Student: The target is a bacterial lactoylglutathione lyase: MEISHLDHLVITVKDIPTTINFYQNVLGMSVVEFGAGRFALAFGQQKINLHQRGQEFEPKAESVQVGSSDLCFITKTRLMDVVTHIEQQGVAIIEGPIERTGAMGKIVSIYIRDPDGNLIELSNYLHHGKDSRDGNNEPSK

The starting minibinder is: NEASERLHAKARAFAAGDDDNVELWIIQVEYFLRKKLLKTRRDRRLARRLLRAAKREEREQQQ

In silico complex, binder last:
Amino acid sequence: MEISHLDHLVITVKDIPTTINFYQNVLGMSVVEFGAGRFALAFGQQKINLHQRGQEFEPKAESVQVGSSDLCFITKTRLMDVVTHIEQQGVAIIEGPIERTGAMGKIVSIYIRDPDGNLIELSNYLHHGKDSRDGNNEPSK
Amino acid sequence: NEASERLHAKARAFAAGDDDNVELWIIQVEYFLRKKLLKTRRDRRLARRLLRAAKREEREQQQ
């Protein structure tokens, strides 16, 4: 048995149009409509399916709650250009730039919140120095 | 002021030849300047000197 990659995740949100507006304008994701009124946010080779709170499709997570997600996105956009864009969108940077450990090595991150209070880490991989990947115990947020 | 303390710590580390995190230093010092967290002209000059030296070293490492 071998999992190759994460295809998608689901988040439950207070207001789908508000979430779409944020992820499209602030994070540059594409919006995909499917089925009768279902929406997803596409980026790279993944997507985030959106459930309206109180109208979640079954089967669903056992303890659905808005604002409970903690997500890290890697971007090739230089982090200081990300900072410029985030500020222009009127979004507060709540932490960083700070070093973290990503899945493939060290990253530098800033943190913001989406409209539901989900934690969003925006990161660049660092390529400097010895790039020896040992086990690590410092999770990304 | 915390940003000034962090800047001087980075300057000392860079002078001691600790260049394992040059890319990180560039980003963090640029952030200090961008957010105007460095209140003295002296600190802003140090930050710009540090950036020039660090960017030069980064280019040399990317040959």

Where do they meet?

Tutor: The binder's second helix lies across target helix, strand and loop residues. The binder has 63 residues, so any higher number here belongs to the target. Binder Leu24, Ile27 and Tyr31 cover a largely hydrophobic patch including target Leu79, Met80, Val83, Pro97, Val108 and Leu126. Around it, binder Glu30 pairs with target Arg78, and Arg34 and Lys35 pair with target Glu87. All structures and outcomes here are computer predictions, with no laboratory measurement. Each variant is compared with the parent, meaning the best design so far.

Student: What happens with lysine 35 to leucine?

Tutor: It ranks lower, so the parent stays. Leucine cannot replace lysine's salt bridge to target Glu87, which may be the cost in this setting, but the variant's placement is too uncertain to tell.

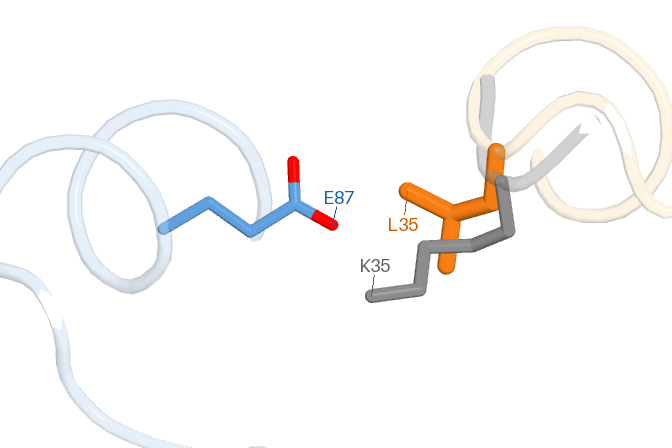
Lysine 35 to leucine beside target Glu87, with the old side chain gray, the new one orange and target residues blue. These views use one predicted model apiece and draw its polar contacts as dashes; only those that persist from model to model count as bonds in the text.

Student: And arginine 34 to tyrosine with lysine 35 to methionine?

Tutor: Predicted binding is greatly improved, and this becomes the parent. Both salt bridges to Glu87 go, as does arginine's hydrogen bond to Thr84. Instead, Tyr34 spreads over target Met80, Val83, Thr84 and Glu87, while Met35 rests against Glu87. Broad packing may suit this target helix better than charge pairing, though neither change can be credited alone.

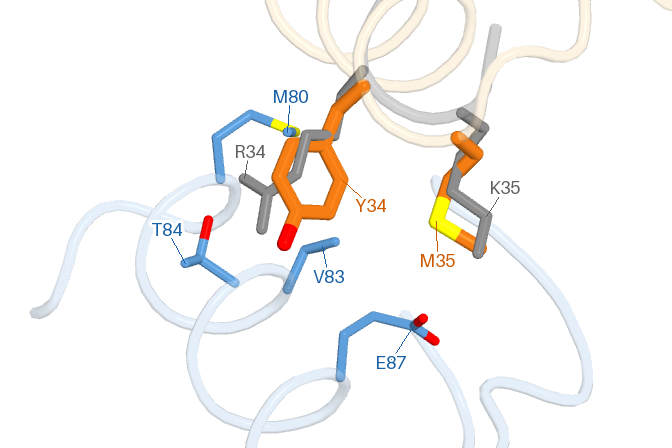
Arginine 34 to tyrosine and lysine 35 to methionine, with target Met80, Val83, Thr84 and Glu87.

Student: What about tyrosine 31 to tryptophan with methionine 35 to asparagine?

Tutor: That ranks far lower, with no reliable placement. In the parent, Tyr31 fits against target Met80, Val83 and Pro97. Tryptophan may be too bulky there, and the shorter asparagine may lose methionine's contact with Glu87, but their effects cannot be separated.

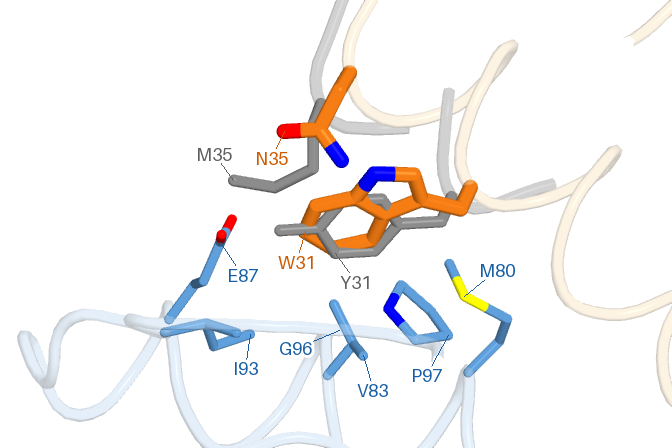
Tyrosine 31 to tryptophan and methionine 35 to asparagine, near target Met80, Val83, Glu87 and Pro97.

Student: How does leucine 24 to phenylalanine fare?

Tutor: The modelled interaction gets weaker. The ring keeps leucine's contacts with target Glu99, Val108 and Leu126 and adds Ile98. Those contacts don't explain the drop, but they show that touching more residues need not mean a better fit.

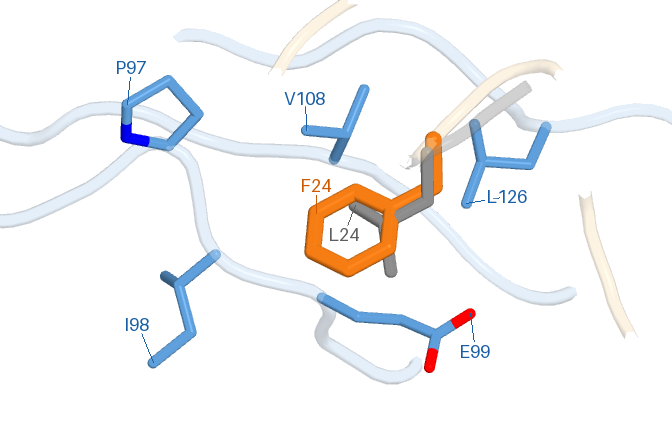
Leucine 24 to phenylalanine among target Ile98, Glu99, Val108 and Leu126.

Student: And tyrosine 31 to arginine?

Tutor: Predicted binding is sharply reduced, and the binder's position becomes uncertain. A flexible, charged side chain is probably a poor substitute for a ring against the nonpolar Met80, Val83 and Pro97.

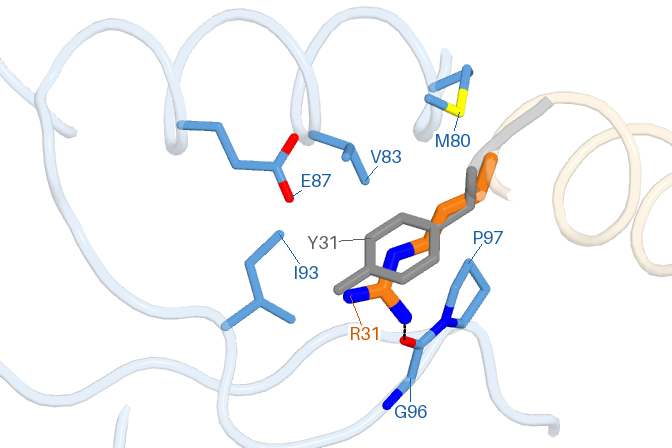
Tyrosine 31 to arginine near target Met80, Val83 and Pro97.

Student: What comes of glutamate 23 to aspartate with leucine 24 to isoleucine?

Tutor: The pair ranks lower. Glu23 lies against target Leu126 and hydrogen bonds to the His127 backbone, whereas the shorter aspartate only grazes that loop. Ile24 gains Ile98 but loses Leu126. Either change could loosen the hold on the loop.

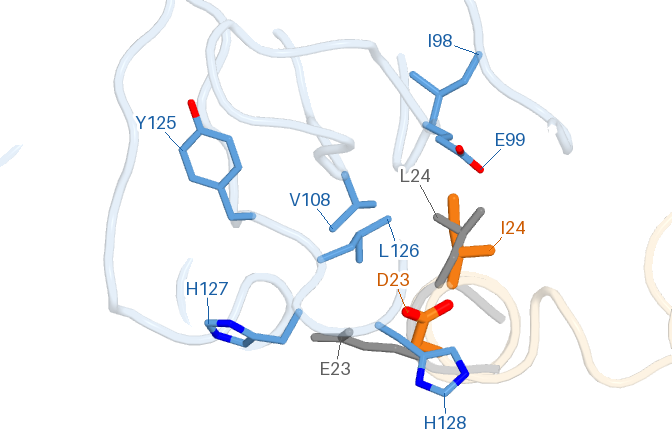
Glutamate 23 to aspartate and leucine 24 to isoleucine, with target Ile98, Val108, Leu126 and His127.

Student: And glutamine 28 to tryptophan with tyrosine 34 to phenylalanine?

Tutor: The modelled interaction gets much weaker. Yet Trp28 keeps glutamine's packing and backbone hydrogen bond with target Pro97, and Phe34 touches the same residues as tyrosine. Elsewhere, binder Leu24 loses Leu126 and Ile27 loses Leu79, suggesting a less snug helix. Which change is responsible is unclear.

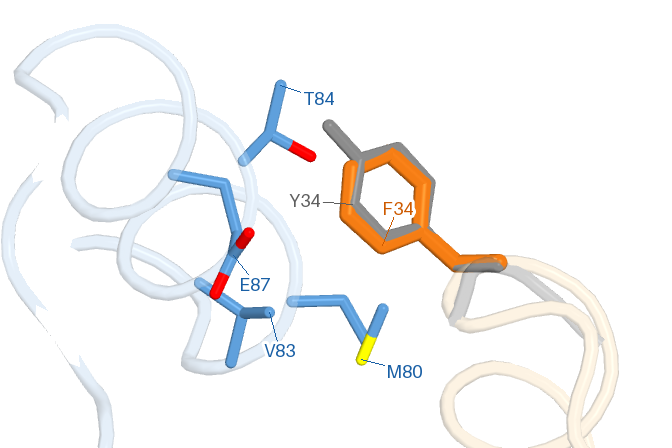
Tyrosine 34 to phenylalanine against target Met80, Val83, Thr84 and Glu87.

Student: What does isoleucine 27 to tryptophan do?

Tutor: It ranks far below the parent and yields no trustworthy arrangement. Ile27 sits mid-interface against target Leu79, Pro97 and Val108, where there is probably too little room for a double ring.

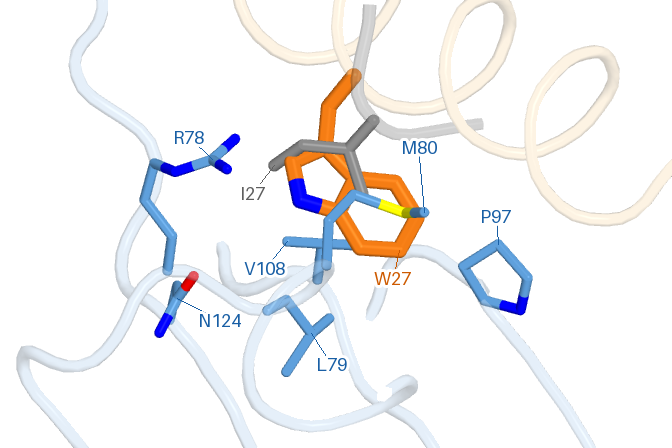
Isoleucine 27 to tryptophan among target Leu79, Met80, Pro97 and Val108.

Student: How about asparagine 21 to threonine, in the binder's loop?

Tutor: Predicted binding is reduced. Asparagine only brushes target Glu99, Lys106 and His128, while threonine settles against Leu126. However, binder Asp20 now lies near target Glu99, and repulsion between their negative charges may outweigh the new contact.

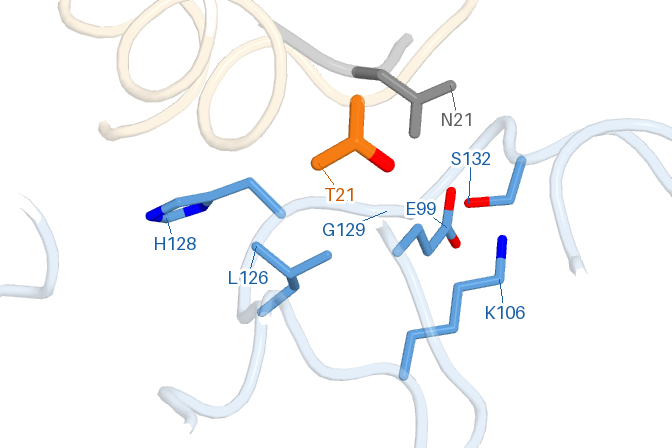
Asparagine 21 to threonine near target Glu99, Lys106, Leu126 and His128.

Student: And glutamate 30 to leucine?

Tutor: This variant ranks much lower and cannot be placed with confidence. Glutamate both touches target Met80 and forms a salt bridge with Arg78. Leucine could offer packing but no charge, so the lost pairing is a likely cause.

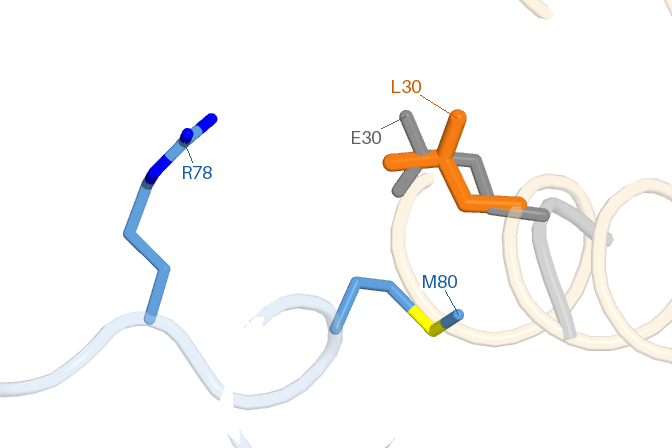
Glutamate 30 to leucine beside target Arg78 and Met80.

Student: What about glutamine 28 to aspartate?

Tutor: Predicted binding falls steeply. Glutamine lies against target Pro97 and hydrogen bonds to its backbone, while aspartate hardly reaches it. Aspartate is shorter and lacks an amide to donate a hydrogen bond, and either difference may matter.

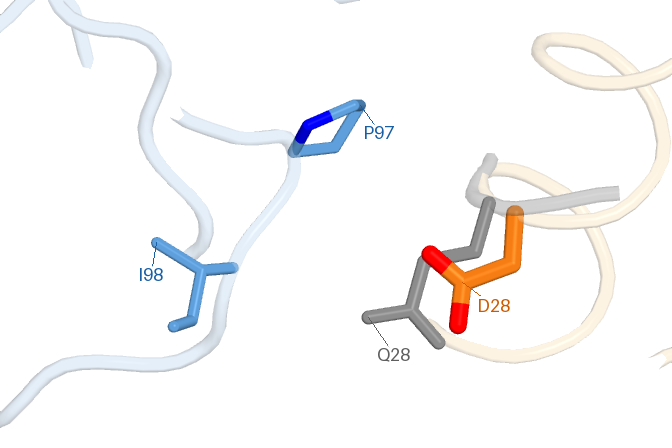
Glutamine 28 to aspartate beside target Pro97 and Ile98.

Student: And aspartate 20 to histidine?

Tutor: Predicted binding is essentially unchanged, and the parent is kept. Asp20 hydrogen bonds through its backbone to target His128, while histidine makes no lasting contact. That bond from the binder's loop seems to contribute little.

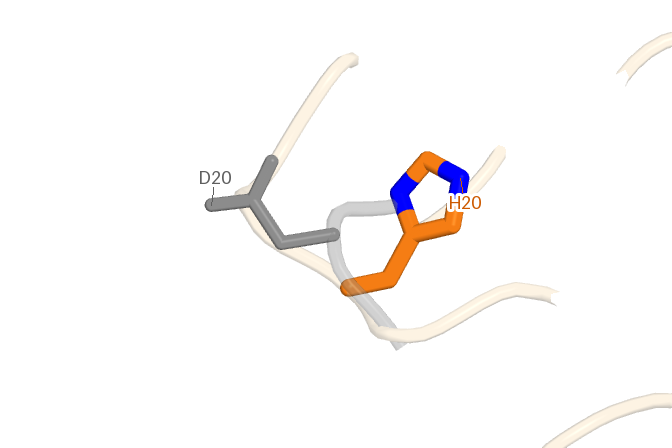
Aspartate 20 to histidine, with the old binder laid onto the new pose and no target residue close enough to draw.

Student: How does tyrosine 34 to leucine compare?

Tutor: It ranks lower. Leucine keeps target Met80 and Val83 but misses Thr84 and Glu87. Binder Leu24 also loses Leu126, Ile27 loses Leu79, and Glu30 loses its bridge to Arg78. The ring's wider coverage may help seat the whole helix.

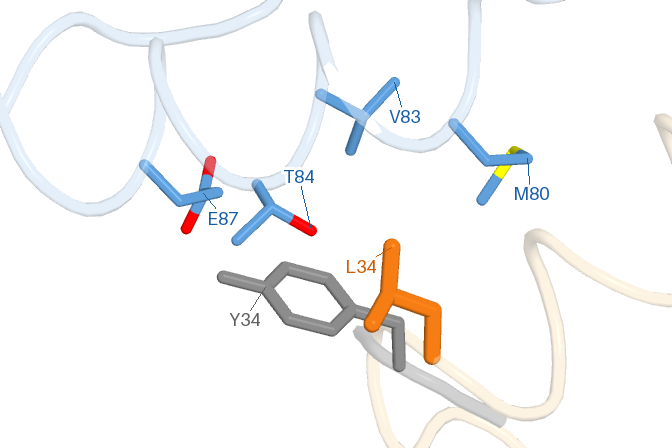
Tyrosine 34 to leucine with target Met80, Val83, Thr84 and Glu87.

Student: What happens with glutamate 23 to lysine and methionine 35 to glutamine?

Tutor: The modelled interaction becomes far weaker. Lys23 still touches target Leu126, but hydrogen bonds to the backbone of Tyr125 instead of His127. Gln35 trades packing against Glu87 for a hydrogen bond. The binder shifts and Gln28 loses its packing with Pro97, so the new bonds may come at the expense of overall fit.

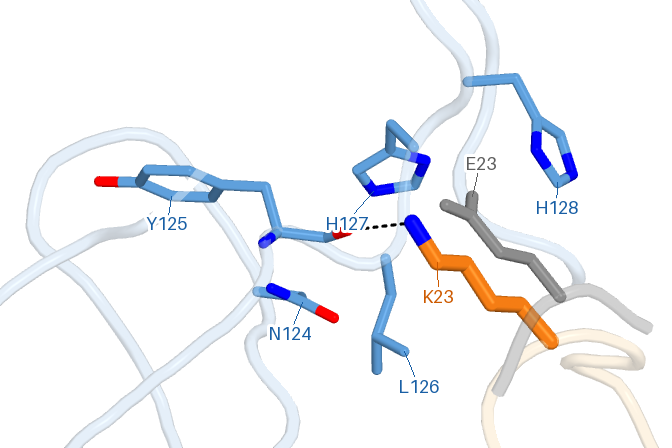
Glutamate 23 to lysine beside target Tyr125, Leu126 and His127.

Student: And glutamate 23 to lysine with isoleucine 27 to methionine?

Tutor: That ranks far lower too. Lys23 makes the same switch to Tyr125, while Met27 keeps target Leu79 and Val108 but loses Pro97. The charge reversal shared by both variants is a suspect, though neither isolates it.

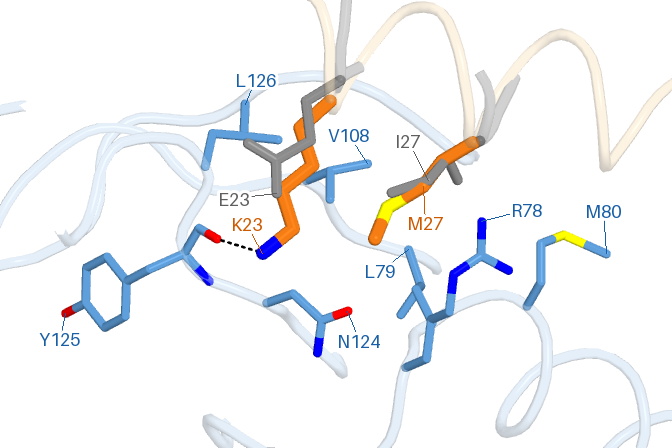
Glutamate 23 to lysine and isoleucine 27 to methionine, with target Leu79, Val108, Tyr125 and Leu126.

Student: What about leucine 24 to arginine?

Tutor: Predicted binding is greatly reduced, leaving no dependable picture of the complex. Although target Glu99 offers an opposite charge, leucine also touches Val108 and Leu126, and burying arginine against those is probably costly.

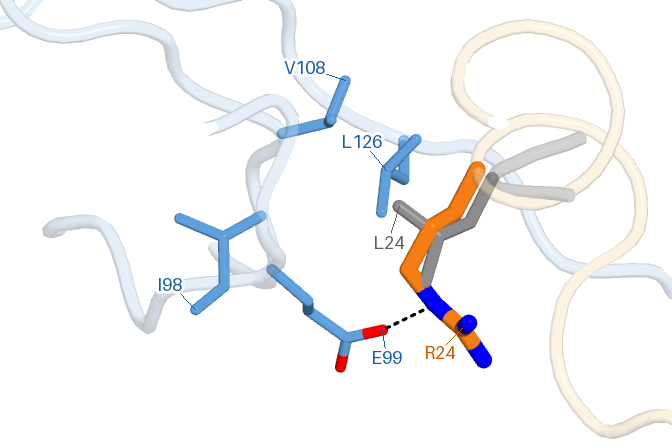
Leucine 24 to arginine near target Glu99, Val108 and Leu126.

Student: And alanine 54 to leucine, in the binder's third helix?

Tutor: It ranks higher and becomes the parent. Neither side chain makes steady contact with the target, though binder Ile27 gains Met80 and loses Val108. Leucine might adjust how the binder's helices fit together, but the contacts don't establish a cause.

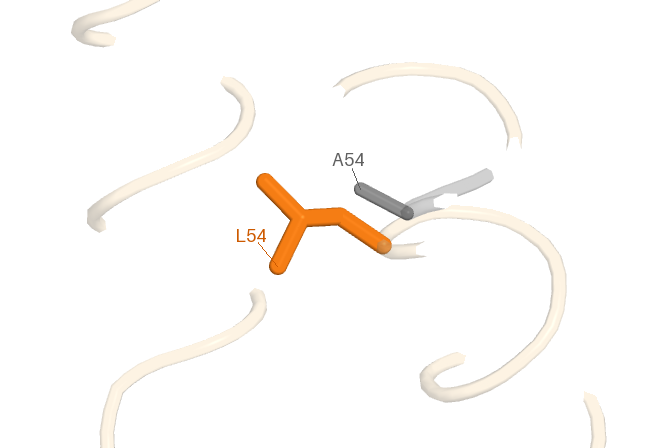
Alanine 54 to leucine, with no target residue close enough to draw.

Student: What does tyrosine 34 to valine do?

Tutor: The modelled interaction gets weaker, so tyrosine stays. Valine touches only target Met80, giving up Val83, Thr84 and Glu87, while binder Ile27 trades Leu79 for Val108. As with leucine here, a smaller side chain seems to cover too little of the target helix.

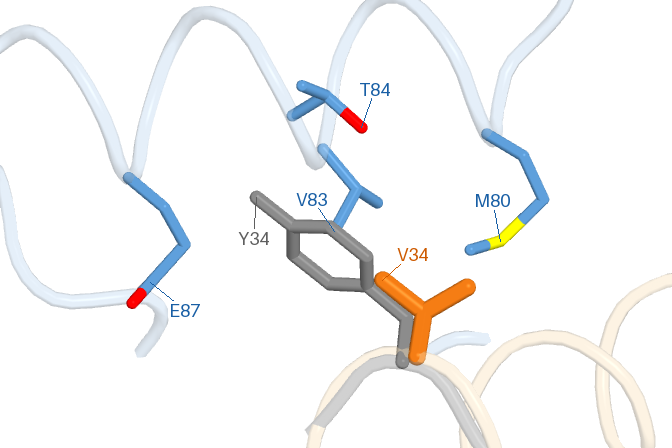
Tyrosine 34 to valine with target Met80, Val83, Thr84 and Glu87.

Student: Which design is best overall?

Tutor: The one combining arginine 34 to tyrosine, lysine 35 to methionine and alanine 54 to leucine. It ranks far above the start, and its interface is predicted with confidence. Its sequence is: NEASERLHAKARAFAAGDDDNVELWIIQVEYFLYMKLLKTRRDRRLARRLLRALKREEREQQQ

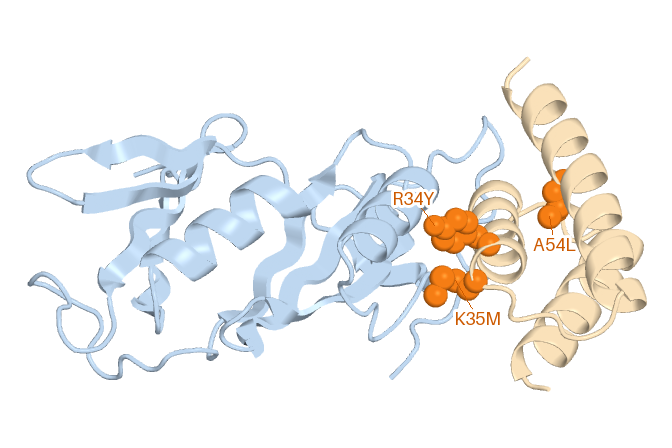
The whole final complex, with the target pale blue, the binder pale orange and side chains that differ from the start as orange spheres.

Student: So what does this target want from a binder?

Tutor: The predictions favor a helix with a closely fitted hydrophobic face: Leu24 against target Val108 and Leu126, Ile27 against Leu79, Met80 and Pro97, and Tyr31 against Met80, Val83 and Pro97. Along the target helix, they favor a broad ring at 34, with tyrosine ahead of leucine and valine, accompanied by methionine at 35. Away from the interface, leucine is preferred to alanine at 54.

Around that face, they favor polar side chains with enough reach: Glu30 for target Arg78, Gln28 for the Pro97 backbone and Glu23 for the His127 backbone, although the evidence at 23 comes only from paired changes.

They argue against arginine at 24 or 31, bulky rings at 24 or 27, aspartate at 28 and a nonpolar replacement for Glu30. Bringing a negative charge close to target Glu99 may also be worth avoiding.